The target is an isochorismatase family protein. The site in question is a mostly helical surface, where leucines lie among polar and charged side chains, and a 69-residue minibinder meets it with a sheet of four strands.

The target sequence is: MMMKADESTLVLIDLQKKLMPVISHGNLMLAESVRLAQIAKLLDVPVIATEQIPEKLGHNDEQISALADQTLSKTHFDACGGGLVEAIADNRKQVVIGGCEAHVCLLQTALSLLAAGFRVWVVENATGSRHDNDRDAALERMQQAGAVIVTLEMVAFEWMRDCEHPRFREVQKLIK

The starting binder is: MYSVYIFFLYDDDGEDEISDVTFKAGSVEEAKEKIEEFIRDNGVVEALQVSIYDLETGKTRRLPEFLRR

The predicted pose of the binder on its target:
């Protein structure tokens, strides 16, 4: 099954500014996540972001906050315990997901979304953990549970389907 | 103190380009004035997202009145 823009929601887990310096390759992961959110805006895909206990851990990166249509604050590691499923439009059964930490909040959220009947695509370079082995193990576990591991370009091209898409040139400028 | 974010298309010698910008403002009213000036002065063809982020509270306010040209 390919991703469809009118059935997808982009979910970005806990891209909190204070945490980015301790995430392995955190600046690159954040830049990828910003590009992904920008592509979602160009293609009319809703963007939902989450924050883990922002009163203590701080808020998401400013660009992520600005690009999100909603930001959900949570105390559960699993964002579905924080209202994520209810925030997704009823007709959108596809979730494209990224964020951190890959082995904590992202993993638990992805597993819960799969259990709730969603199709889940994890954007590999939009994921991060403090240690690369935790991230790698988390991606493997999500894939074995039925999530599909993808790259940003796979998302963009599947959402557009056609090089004659009205936004094709604009999306290409964000990819390059 | 507020951080303003604009994600937009602009005309560069007859070709549409895409970019974003962030700038500070001391109030929501100053932010709105700066957004209008930016859009007017920089050849903005389309604004895809315009938001104000309150640096003290962490709350984001989207300004849909500035979307589309």
């Amino acid at each position: 099954m390919m991703m469809k823009a009118d059935e997808s929601t982009l979910v970005l887990i806990d891209l909190q500014k204070k945490l980015m310096p301790v995430i392995s390759h955190g600046n690159l992961m954040l830049a990828e996540s910003v590009r992904l959110a920008q592509i979602a805006k160009l293609l009319d895909v809703p963007v939902i972001a989450t924050e883990q206990i922002p009163e203590k851990l701080g808020h998401n990166d400013e660009q992520i906050s600005a690009l999100a249509d909603q930001t959900l604050s949570k105390t559960h590691f699993d964002a579905c315990g924080g209202g994520l499923v209810e925030a997704i439009a009823d007709n959108r059964k596809q979730v494209v997901i990224g964020g951190c930490e890959a082995h904590v909040c992202l993993l638990q959220t992805a597993l819960s979304l799969l259990a709730a009947g969603f199709r889940v695509w994890v954007v590999e370079n939009a994921t991060g953990s403090r240690h690369d082995n935790d991230r790698d193990a988390a991606l493997e576990r999500m894939q074995q549970a039925g999530a599909v591991i993808v790259t940003l370009e796979m998302v963009a091209f599947e959402w557009m389907r056609d090089c004659e898409h009205p936004r094709f040139r604009e999306v290409q400028k964000l990819i390059k | 103190m507020y951080s303003v974010y604009i994600f937009f298309l602009y005309d560069d010698d007859g070709e549409d380009e895409i970019s974003d910008v962030t700038f500070k403002a001391g109030s929501v009213e100053e932010a709105k004035e700066k957004i209008e000036e930016f859009i007017r002065d920089n050849g903005v063809v389309e604004a895809l997202q315009v938001s104000i982020y309150d640096l003290e509270t962490g709350k984001t306010r989207r300004l849909p009145e500035f979307l589309r040209r």

All structures and outcomes here are computed rather than measured, so they are plausible but unconfirmed predictions. Each mutant is made from the best design so far, the incumbent, and compared with it.

What happens with Tyr5→Thr, in the binder's first strand? Predicted affinity is far lower. Tyrosine hydrogen-bonds to the target's Gln38 and rests against Gln63, Ala66 and Leu67. With threonine, the binder cannot be placed reliably, perhaps because so short a side chain cannot span this patch.

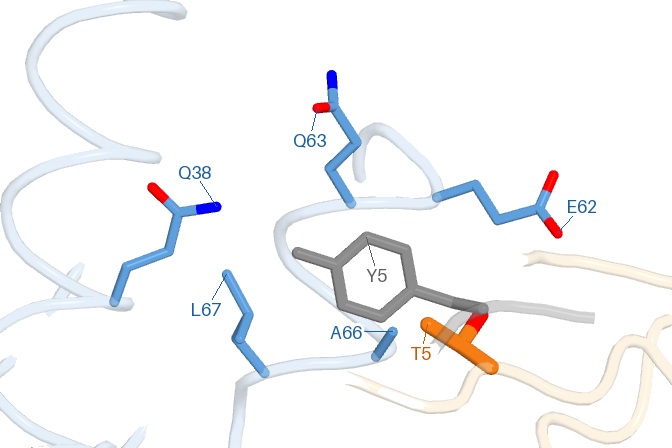
Tyr5→Thr, with the old side chain in gray, the new one in orange, and target Gln38, Gln63, Ala66 and Leu67 in blue. These views use one predicted model apiece and draw its polar contacts as dashes; some don't hold up in repeat predictions, and the text doesn't count them.

Does adding a hydroxyl further along that strand, with Phe7→Tyr, matter? The mutant scores level with the incumbent and is not kept. Phenylalanine touches target Gln38, Leu42 and Leu174, whereas tyrosine touches Gln38 and Leu67 and hydrogen-bonds to the Gln38 backbone. The gains and losses may cancel.

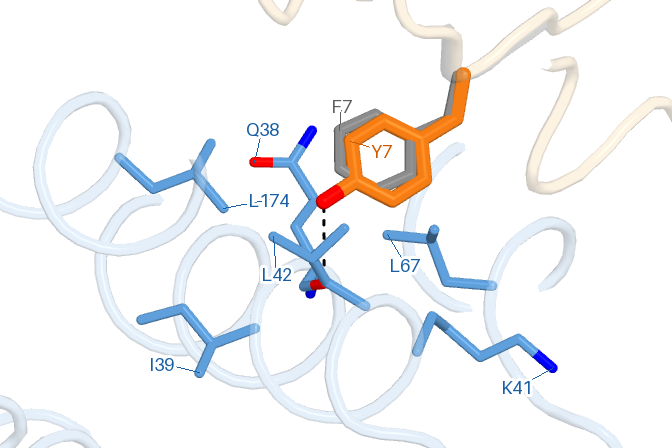
Phe7→Tyr among target Gln38, Leu42, Leu67 and Leu174.

How does Gly58→Leu fare in the fourth strand? It is predicted to bind worse, so glycine stays. Leucine leans on the target's His59, which glycine only grazes. The added contact does not explain the loss, though the backbone here may need glycine's flexibility.

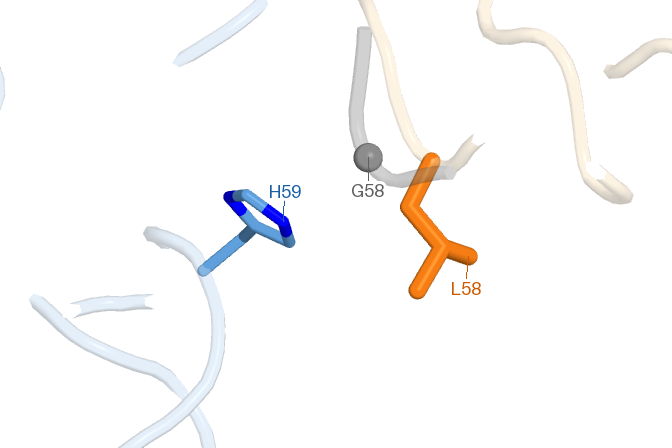
Gly58→Leu beside target His59.

What about putting a charge in the third strand with Leu48→Arg? The mutation is predicted to be harmful. Both side chains touch target Leu42, and arginine adds a salt bridge to Asp44 and hydrogen bonds to the backbone of Lys41 and Leu42. It also approaches the target's Arg167, where repulsion may outweigh those gains.

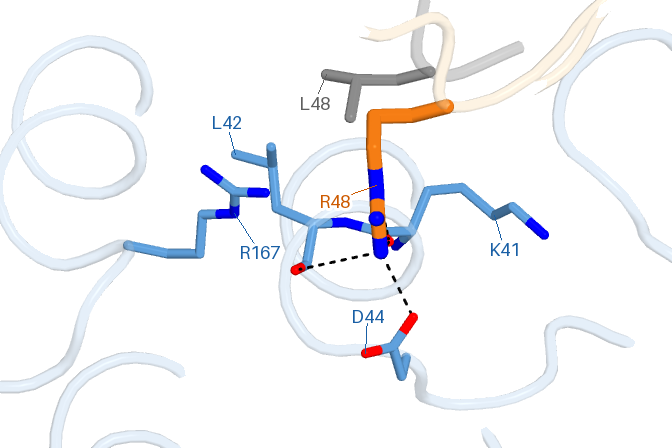
Leu48→Arg with target Lys41, Leu42, Asp44 and Arg167.

What if Tyr5→Phe keeps the ring but removes the hydroxyl? This mutant scores below the incumbent. The ring still meets target Ala66 and Leu67, but the hydrogen bond to Gln38 and the contact with Gln63 disappear, and contacts shift around binder Phe7, Ile18 and Gln49. The hydroxyl may help seat the sheet.

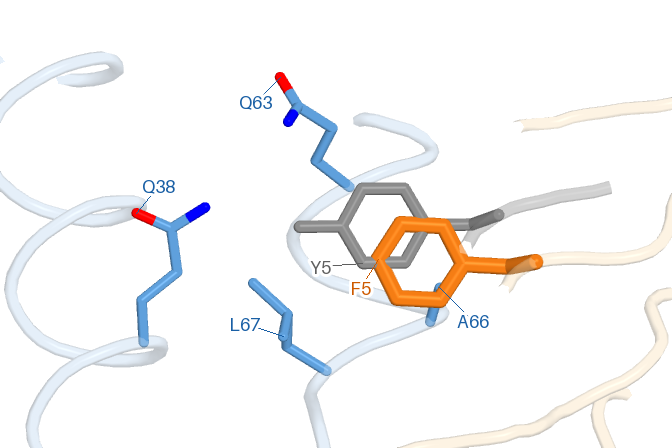
Tyr5→Phe with target Gln38, Gln63, Ala66 and Leu67.

Does Thr22→Arg, in the second strand, make a difference? Predicted affinity is about the same, and threonine stays. Arginine forms a salt bridge with the target's Glu62, which threonine hardly reaches. Such pairs often earn little, since water already solvates both charges well.

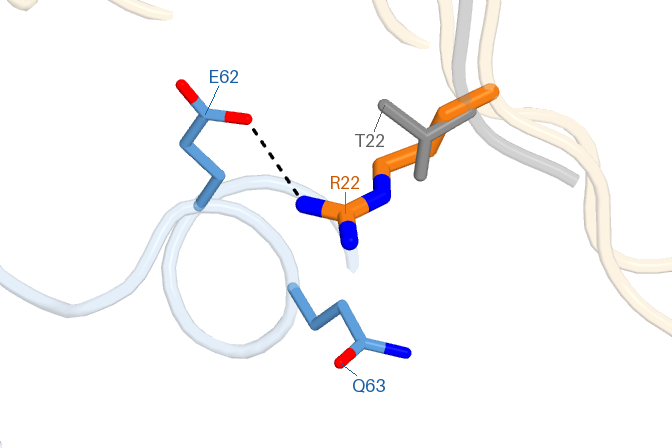
Thr22→Arg near target Glu62 and Gln63.

What comes of Thr60→Val, in the fourth strand? It is predicted to bind better and becomes the incumbent. Threonine only brushes target Ser65 and Ala66, while valine settles against Ser65. Exchanging a hydroxyl for a methyl preserves the branched shape and may make the side chain easier to bury.

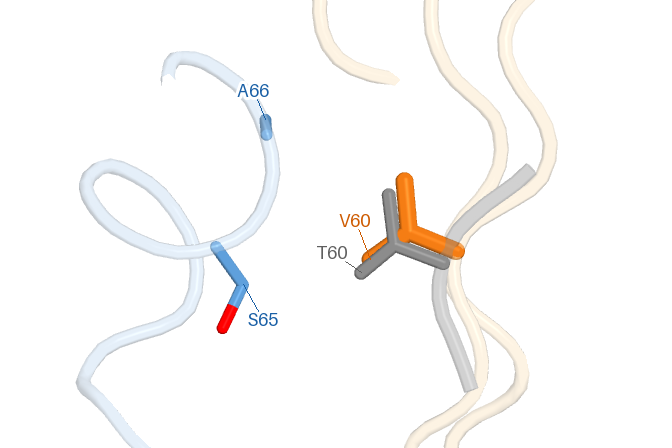
Thr60→Val beside target Ser65 and Ala66.

With Val60 in place, how does Tyr5→Val do? It scores far below the incumbent. No dependable bound arrangement emerges to replace the one in which tyrosine engages target Gln38, Gln63, Ala66 and Leu67. Valine and threonine fare alike, which suggests that a small side chain falls short here whatever its polarity.

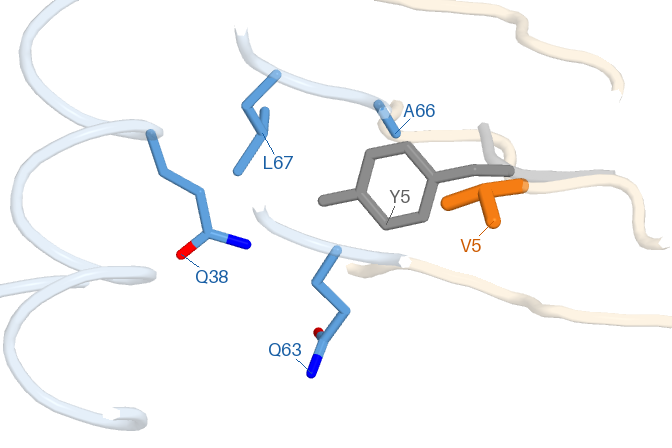
Tyr5→Val with target Gln38, Gln63, Ala66 and Leu67.

What does Arg69→Asn do at the binder's C-terminus? It is predicted to be harmless, but brings no gain and is not kept. Arginine sits near the target's similarly charged Arg167, while asparagine makes no lasting contact. A mobile chain end may feel that repulsion only weakly.

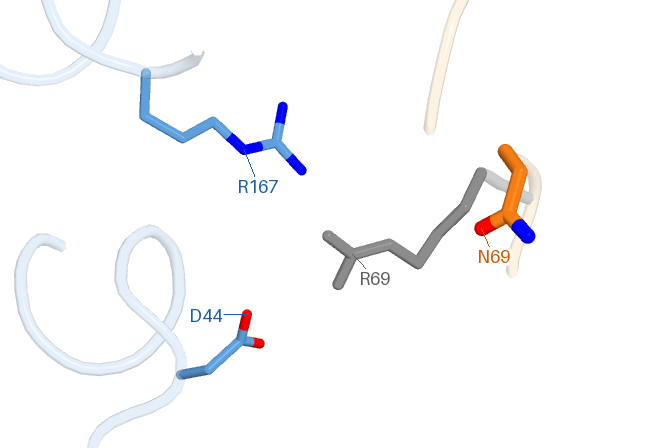
Arg69→Asn near target Asp44 and Arg167.

How does the third strand take Gln49→Tyr? Predicted affinity is far higher, and this mutant, which also carries Val60, becomes the incumbent. Glutamine hydrogen-bonds to target Lys41 and the Ala66 backbone. Tyrosine keeps the backbone bond and lays its ring against Lys41 and Leu67, probably burying more nonpolar surface. Among other shifts, binder Leu9 gains contact with target Lys173 and binder Val60 with target Asp69, while binder Glu17 loses its salt bridge to Lys173.

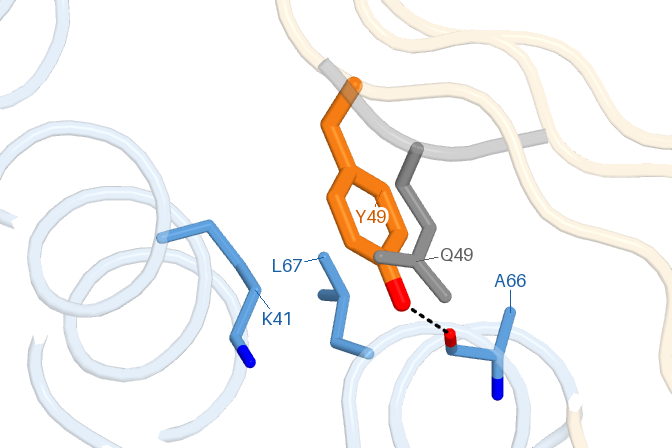
Gln49→Tyr with target Lys41, Ala66 and Leu67.

And Ser51→Arg, two places along the same strand? It is predicted to destabilize the complex greatly. Serine's hydrogen bond to the backbone of target Ala66 gives way to a salt bridge with Asp69, which puts the new charge close to Lys41. Binder Leu9 and Val60 lose contacts too. Bulk, repulsion and the missing bond may all contribute.

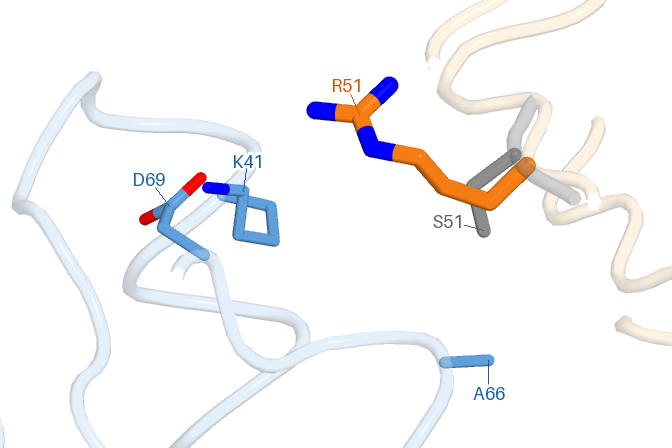
Ser51→Arg with target Lys41, Ala66 and Asp69.

What follows from Ile18→Lys, in the second strand? The mutant is predicted to bind far worse. Lysine touches target Lys173 and Leu174, as isoleucine does, but binder Leu9, Glu46 and Leu48 lose their respective contacts with target Glu170, Arg167 and Leu42. A charge may suit this spot poorly enough to unsettle the surrounding interface.

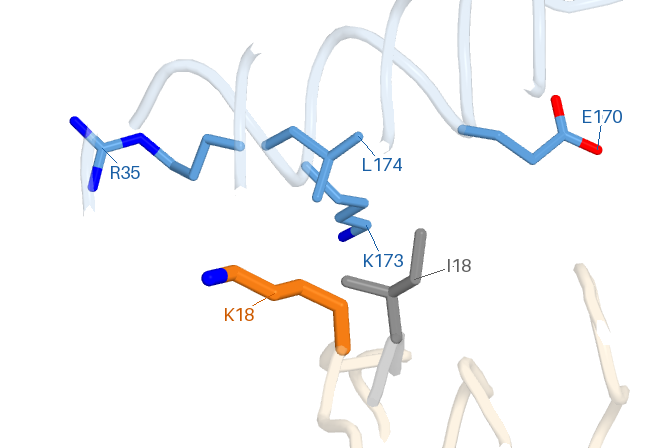
Ile18→Lys with target Arg35, Glu170, Lys173 and Leu174.

Does shrinking a third-strand side chain with Tyr53→Asn change much? The two designs score about equally, and tyrosine stays. Asparagine only skims target Ser65, where the ring rests, and binder Val60 loses touch with target Asp69. Neither contact appears essential.

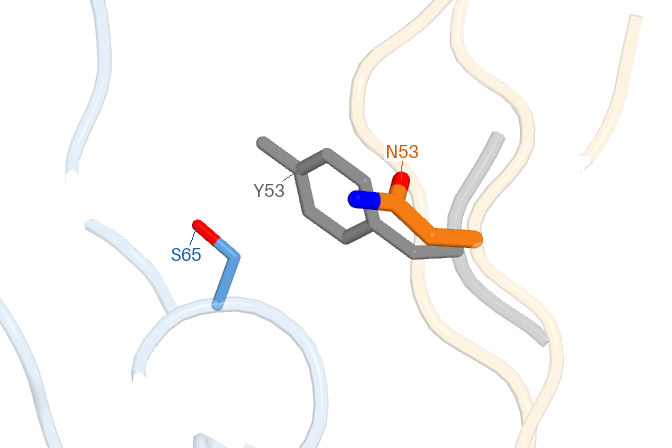
Tyr53→Asn beside target Ser65.

What happens when Tyr49→Phe removes the hydroxyl from the newly added ring? Predicted affinity is lower, so Tyr49 remains. Phenylalanine still lies against target Lys41 and Leu67 but cannot hydrogen-bond to the Ala66 backbone. Glutamine offers that bond and phenylalanine the ring, so tyrosine's advantage seems to come from supplying both.

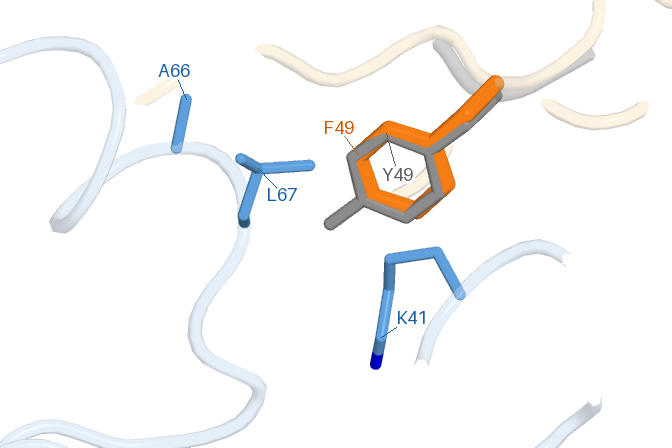
Tyr49→Phe with target Lys41, Ala66 and Leu67.

How about trading aromatic for aliphatic with Phe7→Leu? Predicted binding is essentially unchanged, and phenylalanine stays. Leucine retains the contacts with target Gln38 and Leu42 but not Leu174, and binder Arg62 loses its salt bridge to target Asp69. Since tyrosine is tolerated too, nonpolar bulk may matter more here than exact shape.

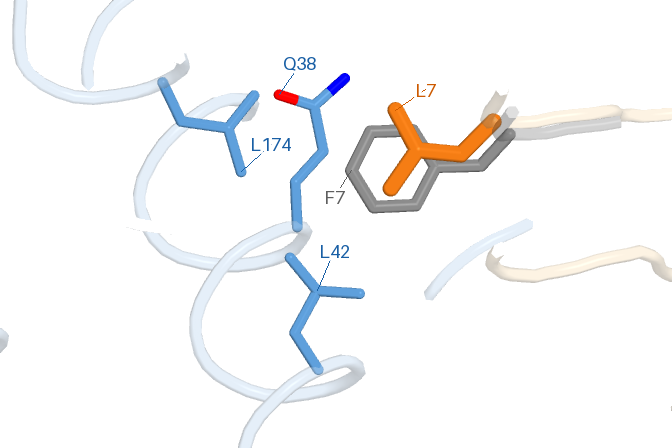
Phe7→Leu among target Gln38, Leu42 and Leu174.

What is the effect of Ile18→Ala, which is smaller but still nonpolar? It is predicted to be very harmful. Alanine scarcely reaches target Lys173 and Leu174, and binder Leu9 and Val60 also lose contacts. Taken with the lysine mutant, this suggests that the position needs both size and hydrophobicity.

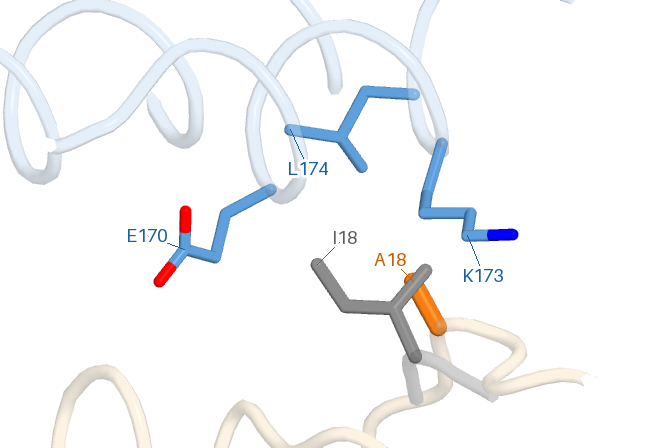
Ile18→Ala with target Glu170, Lys173 and Leu174.

Does reversing a third-strand charge with Glu46→Arg matter? Predicted affinity hardly moves, and glutamate stays. Glutamate pairs with the target's Arg167 while sitting near its negative Glu170. Arginine pairs with Glu170 while sitting near Arg167, so either charge probably meets a similar balance of attraction and repulsion.

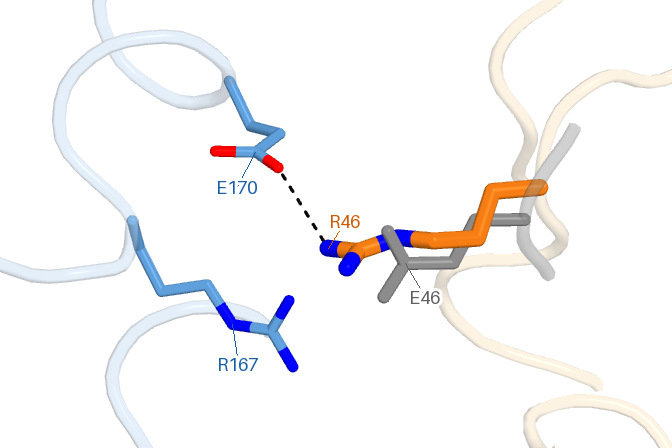
Glu46→Arg with target Arg167 and Glu170.

The best design carries Thr60→Val and Gln49→Tyr, and it is predicted to bind far better than the start, with a confidently modelled interface.

Its sequence is: MYSVYIFFLYDDDGEDEISDVTFKAGSVEEAKEKIEEFIRDNGVVEALYVSIYDLETGKVRRLPEFLRR

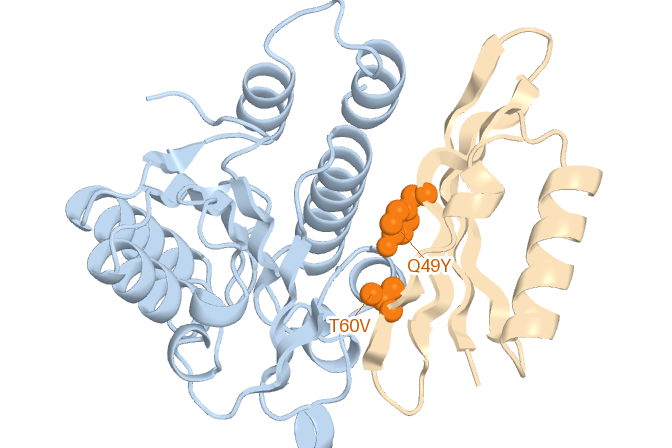
The final complex, with the target in pale blue, the binder in pale orange, and binder Tyr49 and Val60 as orange spheres.

What, then, does this target want from a binder? The predictions favor tyrosines at binder positions 5 and 49, each with its ring against target Leu67 and each making a hydrogen bond, to Gln38 and the Ala66 backbone respectively. They favor a sizeable hydrophobic side chain at binder position 18, against target Lys173 and Leu174. Elsewhere on the binder, they prefer a small hydrogen-bonding serine at 51, leucine at 48, valine at 60 and glycine at 58, although each is compared with only one alternative. Position 7 accepts phenylalanine, tyrosine or leucine, and positions 22, 46, 53 and 69 tolerate the mutations tried.

The predictions argue against shrinking binder positions 5 or 18, removing the hydroxyl from Tyr5 or Tyr49, or placing a positive charge at 18, 48 or 51. No mutant whose new side chain forms a salt bridge scores above the incumbent. The modelled interface instead favors close nonpolar contact, held in position by well-placed hydrogen bonds.